The target is the FAD assembly factor SdhE from Candidatus Pelagibacteraceae.

Target sequence: MDSNRQNLINKIKYRAQYRGTKEMDLFVYKFVNEIVENLNLEELEDLNKLINLGDEELIKISESKDNQNLSKVIIKLREFKEKY

Starting binder: SLVERLRRLFATYPGPDDARRLFDAAESLLQQAVGSDDPATRELARRGLNFFEVMAPDGDIEDILRIFRNFVERQ

In silico complex, binder last:
């Protein structure tokens, strides 16, 4: 459990940190580091899927006011974007 | 430098048909660089090998290499 969870966290951090622009690298990496320690395994899988999206789609979601299909991680992304 | 050598490997193996060759060559280069006289080179090699250890078990090799290119370019 702990090893599997930590491996998933490590993958999430690598995917967040090395996206291709310094602005997106910093934004996504700070977001991930703020929340990963408070997520269970299912929520970490959700986070992994979310950050696997391309940068344009991730920004669109972060700025969206659409209240359909909200997950905990999408809510946290919007909250993070507002204060960033 | 190790970064420049890795960039040359990317140029040598640019296509998806070369992905396994690029992966193996990059890992081999990093393994050699762990023994470098230069502490910065050793640390980068260690970090690169850790990247592959974390990403490779479950990953798509092309996706792993795409992210790895970004890792190298940030160095």

Every structure and outcome described here is a computational prediction, not a measurement.

The binder's Arg47 grazes the target's Tyr14 and Tyr18, and its Asp63 forms a salt bridge with the target's Arg15. Would R47K and D63I together likely compromise the binder's hold? Yes, severely: no reliable bound structure is predicted. Isoleucine cannot pair with a positive charge, a plausible cause, though either substitution could be responsible.

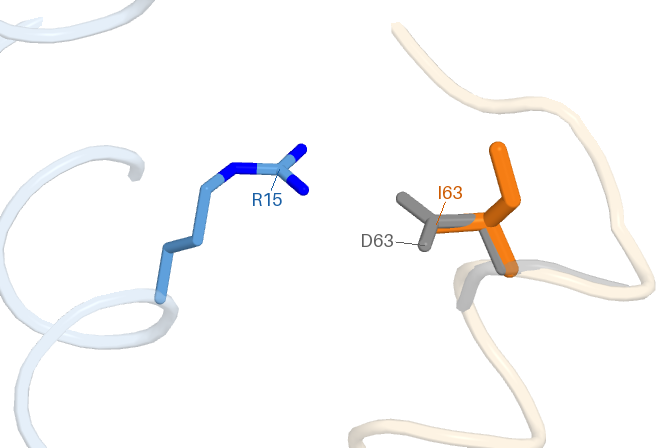
D63I overlaid on the earlier pose near Arg15, with the old side chain gray, the new one orange and target residues blue. Each close-up shows one of several predicted models, with close polar atoms joined by dashes; a bond that most other predictions lack is treated as absent in the text.

Gln75, at the binder's C-terminus, brushes the target's Tyr18. Is Q75D expected to increase affinity? No, a decrease is expected. Aspartate makes no lasting contact with the target, perhaps because a shorter, charged side chain has little to offer an aromatic ring.

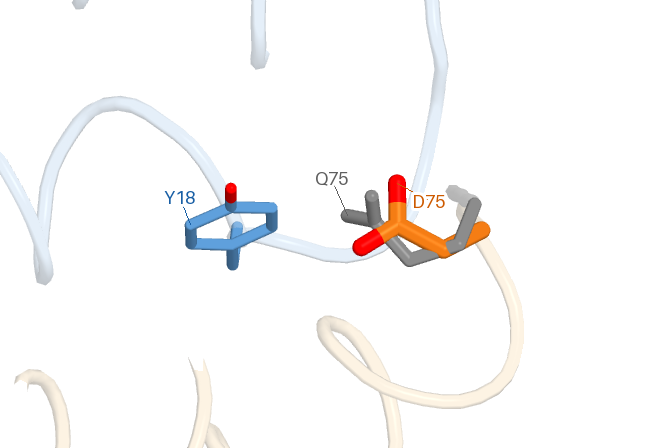
Q75D and the target's Tyr18.

Asp63, on the binder's fourth helix, pairs with the target's Arg15. Is the D63W variant predicted to bind more poorly than the starting design? Yes, far more poorly, and the complex cannot be modelled with confidence. Tryptophan removes the negative charge and adds bulk, which suggests that this spot suits a small acidic partner for the arginine.

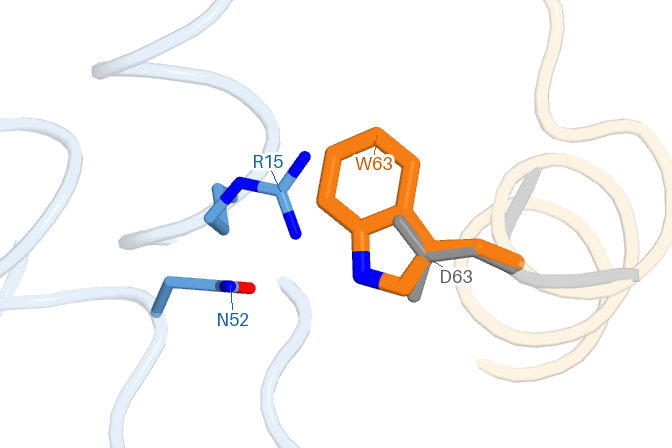
D63W overlaid on the earlier pose, with the target's Arg15 and Asn52.

Phe71, further along that helix, rests against the target's Tyr18. Would F71M likely weaken the binder's grip? Unlikely; the grip would probably tighten. Methionine touches both Tyr14 and Tyr18, its flexible chain apparently reaching where the rigid ring does not. This variant becomes the best design so far.

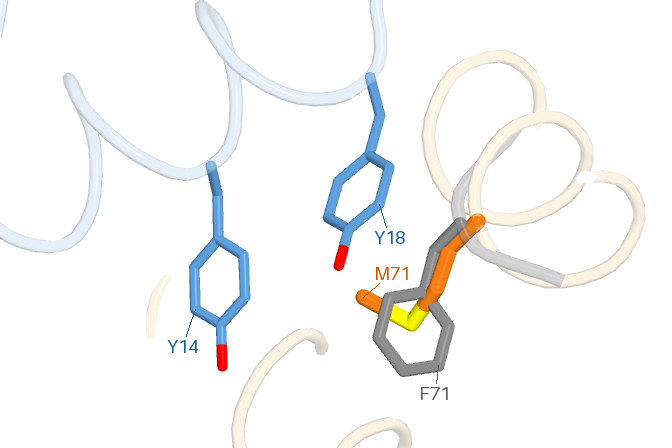
F71M with the target's Tyr14 and Tyr18.

The binder's Arg47 lies at the edge of the target's Tyr14 and Tyr18, while its Ile67 packs against the target's Arg15 and Tyr18. Are R47Y and I67Y together expected to raise affinity? No, a large drop is expected, with no dependable binding arrangement. The added rings may crowd a surface that already bears tyrosines, but their effects cannot be separated.

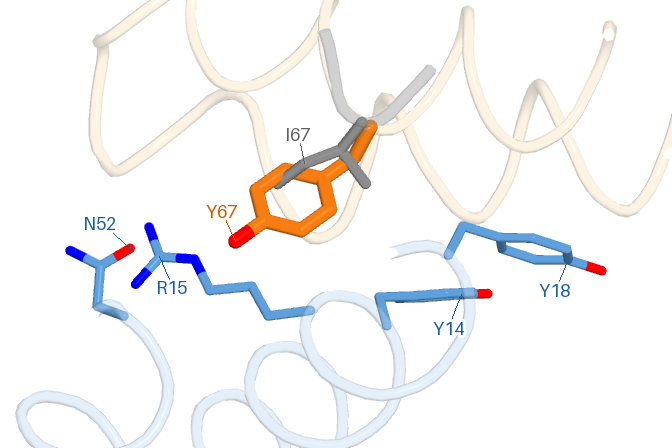
I67Y among the target's Tyr14, Arg15, Tyr18 and Asn52.

The binder's Met71 contacts both of those target tyrosines, and its Arg74 lies against Tyr18. Is a variant with M71I and R74G predicted to be a poorer binder than the best design so far? Yes, much poorer, and its placement on the target is uncertain. Isoleucine is shorter and stiffer than methionine, and glycine has no side chain and tends to loosen helices. Either could uncover Tyr18.

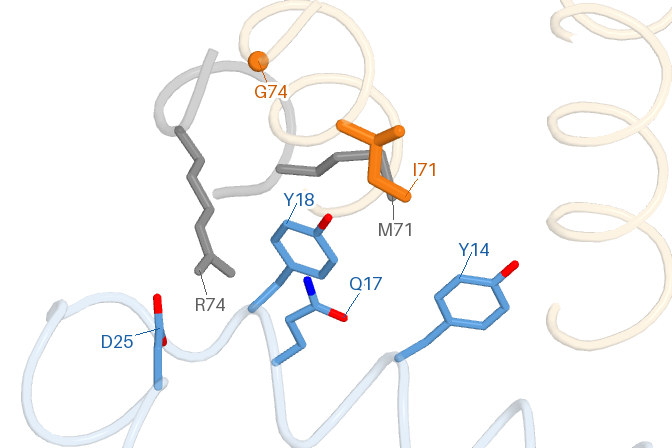
M71I and R74G with the target's Tyr14, Gln17, Tyr18 and Asp25.

On the binder's third helix, Asn50 hydrogen-bonds to the target's Tyr14, while Ala56 has no persistent target contact. Would N50D with A56L likely compromise the hold? Unlikely; it would probably strengthen. Asp50 keeps the hydrogen bond, and Leu56 stays clear of the target. A carboxylate may accept the bond from the tyrosine hydroxyl more strongly, or leucine may steady the binder's own fold, so neither earns sole credit. Both are carried forward.

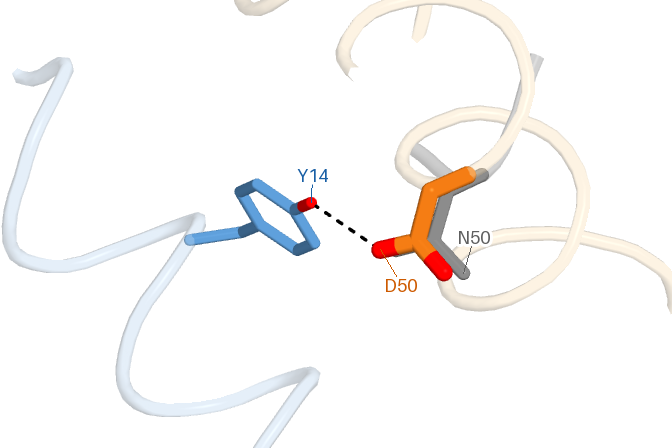
N50D beside the target's Tyr14.

Gly59, in the loop between the binder's third and fourth helices, does not consistently touch the target. Is G59D expected to increase affinity? No, affinity is expected to fall. Asp59 forms salt bridges with the target's Lys11 and Arg15, but the binder's Ile67 loses its packing against Arg15. The new pairing may pull the arginine away, or the loop may need glycine's backbone freedom.

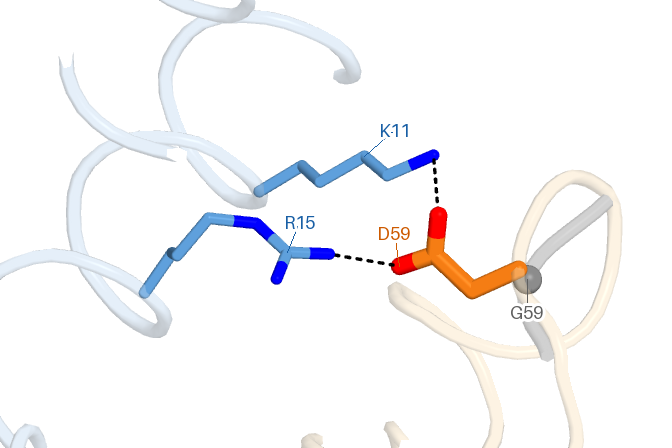
G59D with the target's Lys11 and Arg15.

Phe51, on the binder's third helix, presses against the target's Tyr14. Is the F51W variant a poorer predicted binder than the best design so far? Yes, by a wide margin, and no convincing complex emerges. Tryptophan is also aromatic, but its larger ring system probably does not fit the space.

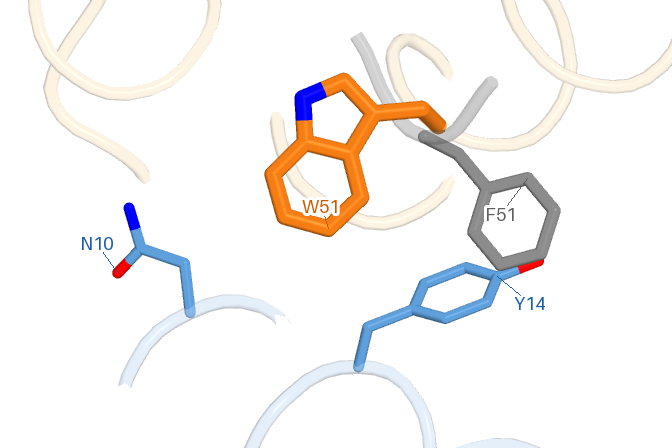
F51W with the target's Asn10 and Tyr14.

Arg66, on the binder's fourth helix, sits close to the target's Arg15, which is also positively charged. Would R66Y likely loosen the binder's hold? Yes, greatly. Tyr66 hydrogen-bonds to the backbone of the target's Arg19, and the binder's Phe51 gains a backbone hydrogen bond to Tyr14, but the salt bridge from the binder's Asp58 to the target's Lys11 disappears. Although that loss may outweigh the relief from repulsion, the contacts do not clearly explain so large a decline.

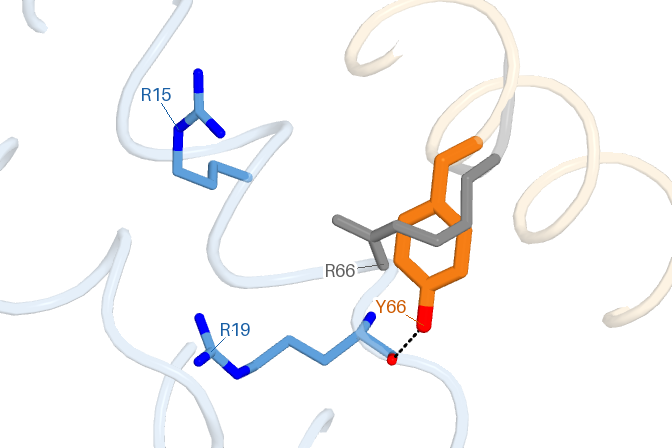
R66Y with the target's Arg15 and Arg19.

Val54, on the binder's third helix, nestles among the target's Asn10, Lys11 and Tyr14. Is V54A expected to improve affinity? No, a steep decrease is expected, and the binder finds no well-defined position. Trimming valine to a methyl group probably leaves a gap against the target's helix.

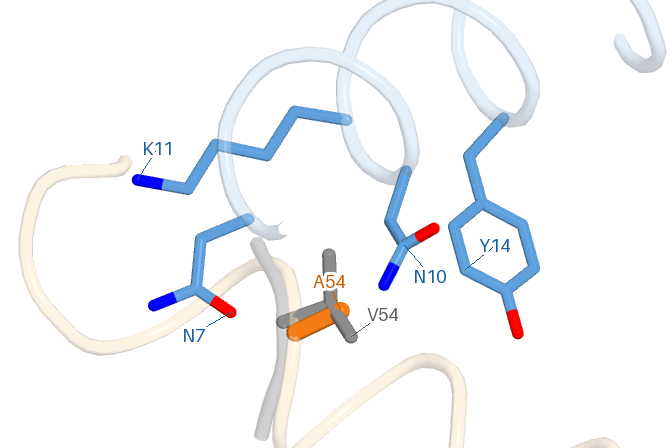
V54A with the target's Asn7, Asn10, Lys11 and Tyr14.

In the best design so far, Arg47 lightly touches the target's Tyr14, Gln17 and Tyr18. Is the R47P variant predicted to bind less well? Yes, far less well. Proline only skims Tyr14, and that tyrosine loses both its hydrogen bond to the binder's Asp50 and its packing with Met71. Lacking the backbone NH that a helix needs, proline likely distorts the third helix and displaces its neighbours.

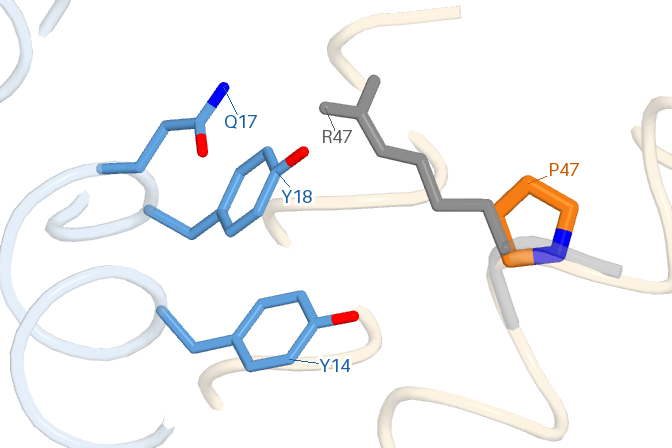
R47P with the target's Tyr14, Gln17 and Tyr18.

The binder's Phe51 sets its ring against the target's Tyr14. Would F51L likely compromise the hold? Yes, badly. Leucine still contacts Tyr14, and the binder's Arg47 gains a hydrogen bond to the target's Gln17, but the binder's Met55 comes away from Tyr14. A hydrophobic side chain alone seems insufficient; the flat ring may also keep the surrounding residues in place.

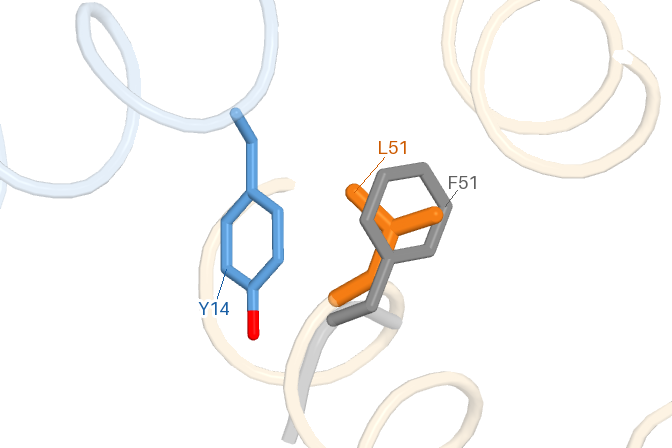
F51L beside the target's Tyr14.

Is F51V, which puts a small branched side chain in place of that same ring against Tyr14, expected to increase affinity? No, a large decrease is expected. Val51 touches Tyr14, and the binder's Asp50 now packs there too. However, the binder's Met55 loses Tyr14, and its Arg66 and Ile67 part from the target's Arg15. With larger and smaller replacements both faring badly, phenylalanine appears to have the size and shape this site needs.

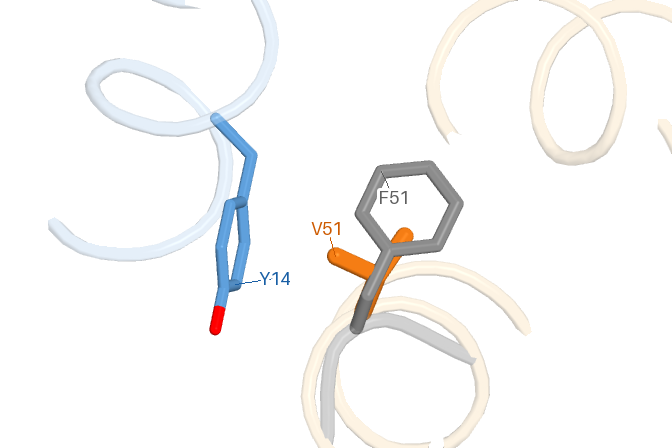
F51V beside the target's Tyr14.

Arg47, a helical turn before the binder's Phe51, makes only glancing contact with the target's Tyr14, Gln17 and Tyr18. Is the R47L variant predicted to be a poorer binder than the best design so far? No, it is predicted to be a better one. Leucine settles against Tyr14, and the binder's Asn70 gains a hydrogen bond to the backbone of the target's Arg19. Unlike proline, leucine favors a helix, and it probably covers the ring more snugly than a long, charged side chain. R47L is kept.

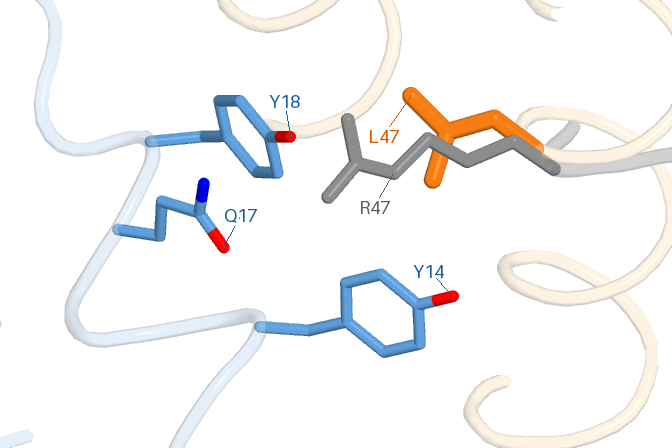
R47L with the target's Tyr14, Gln17 and Tyr18.

The binder's Asn70 hydrogen-bonds to the backbone of the target's Tyr18 and Arg19 and packs against Tyr18 and Gly20. The binder's Arg74 lies along Tyr18 and forms a salt bridge with the target's Asp25. Would N70L with R74N likely compromise the hold? Yes, drastically, leaving no credible bound model. Leucine's side chain cannot hydrogen-bond, and asparagine lacks arginine's reach and charge, so either substitution could release the target's loop.

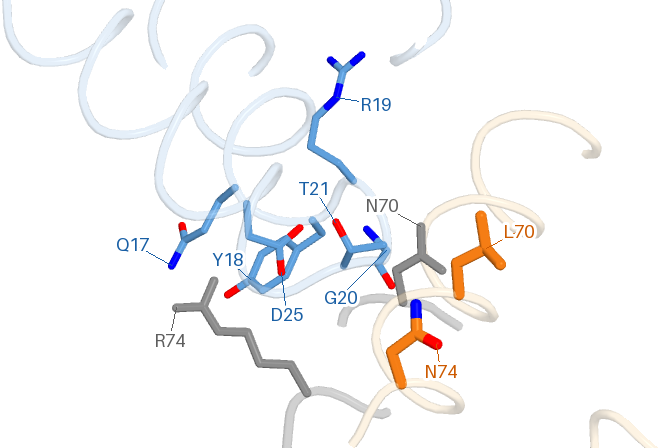
N70L and R74N overlaid on the earlier pose, with the target's Gln17, Tyr18, Arg19, Gly20, Thr21 and Asp25.

Phe23, on the binder's second helix, has no sustained contact with the target. Is F23I expected to increase affinity? No, essentially no change is expected. Isoleucine likewise stays off the target, although the binder's Val54 gains a backbone hydrogen bond to the target's Lys11. One hydrophobic residue seems to serve about as well as the other here, and the substitution is not kept.

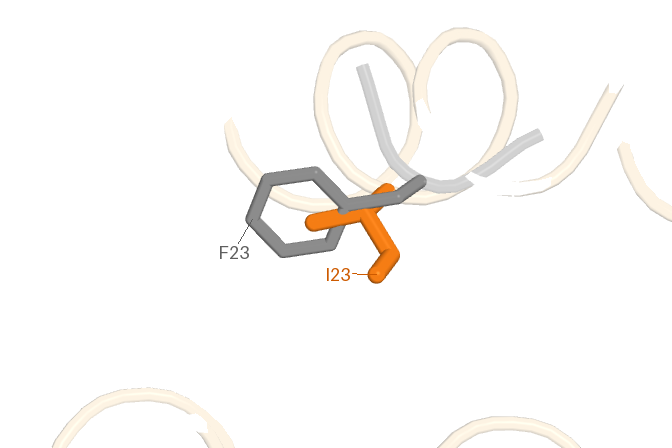
F23I, with no target residue close enough to be drawn.

The best design overall carries R47L, N50D, A56L and F71M. Its interface is modelled with confidence, and it is predicted to bind far better than the starting design.

Final binder: SLVERLRRLFATYPGPDDARRLFDAAESLLQQAVGSDDPATRELARLGLDFFEVMLPDGDIEDILRIFRNMVERQ

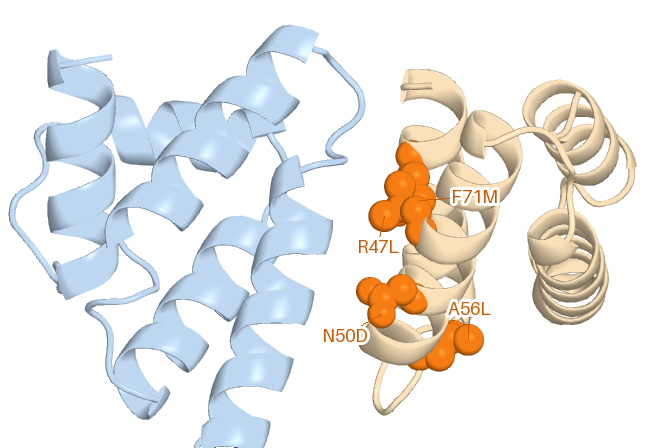
The final complex, with the target pale blue, the binder pale orange and the side chains that differ from the start as orange spheres.

The predictions favor a binder that closely surrounds the target's Tyr14 and Tyr18 with well-fitted hydrophobic side chains. Around Tyr14, that means leucine at binder position 47, phenylalanine at 51, valine at 54 and methionine at 55, with a flexible methionine at 71 reaching both rings.

Polar contacts border this patch. The binder's Asp50 hydrogen-bonds to Tyr14, and its Asp63 pairs with Arg15, which Ile67 also packs against. The binder's Asn70 holds the backbone of the target's loop, and its Arg74 spans Tyr18 and Asp25. Support for the residues at 50, 67, 70 and 74 is less direct, since they change only alongside other substitutions.

The predictions argue against resizing Phe51, shrinking Val54, putting proline at 47 or trading Asp63 for a bulky hydrophobic residue. They also discourage aspartate at 59 or 75 and tyrosine at 66: adding a salt bridge or removing a repulsion is not enough if existing contacts are lost along the way.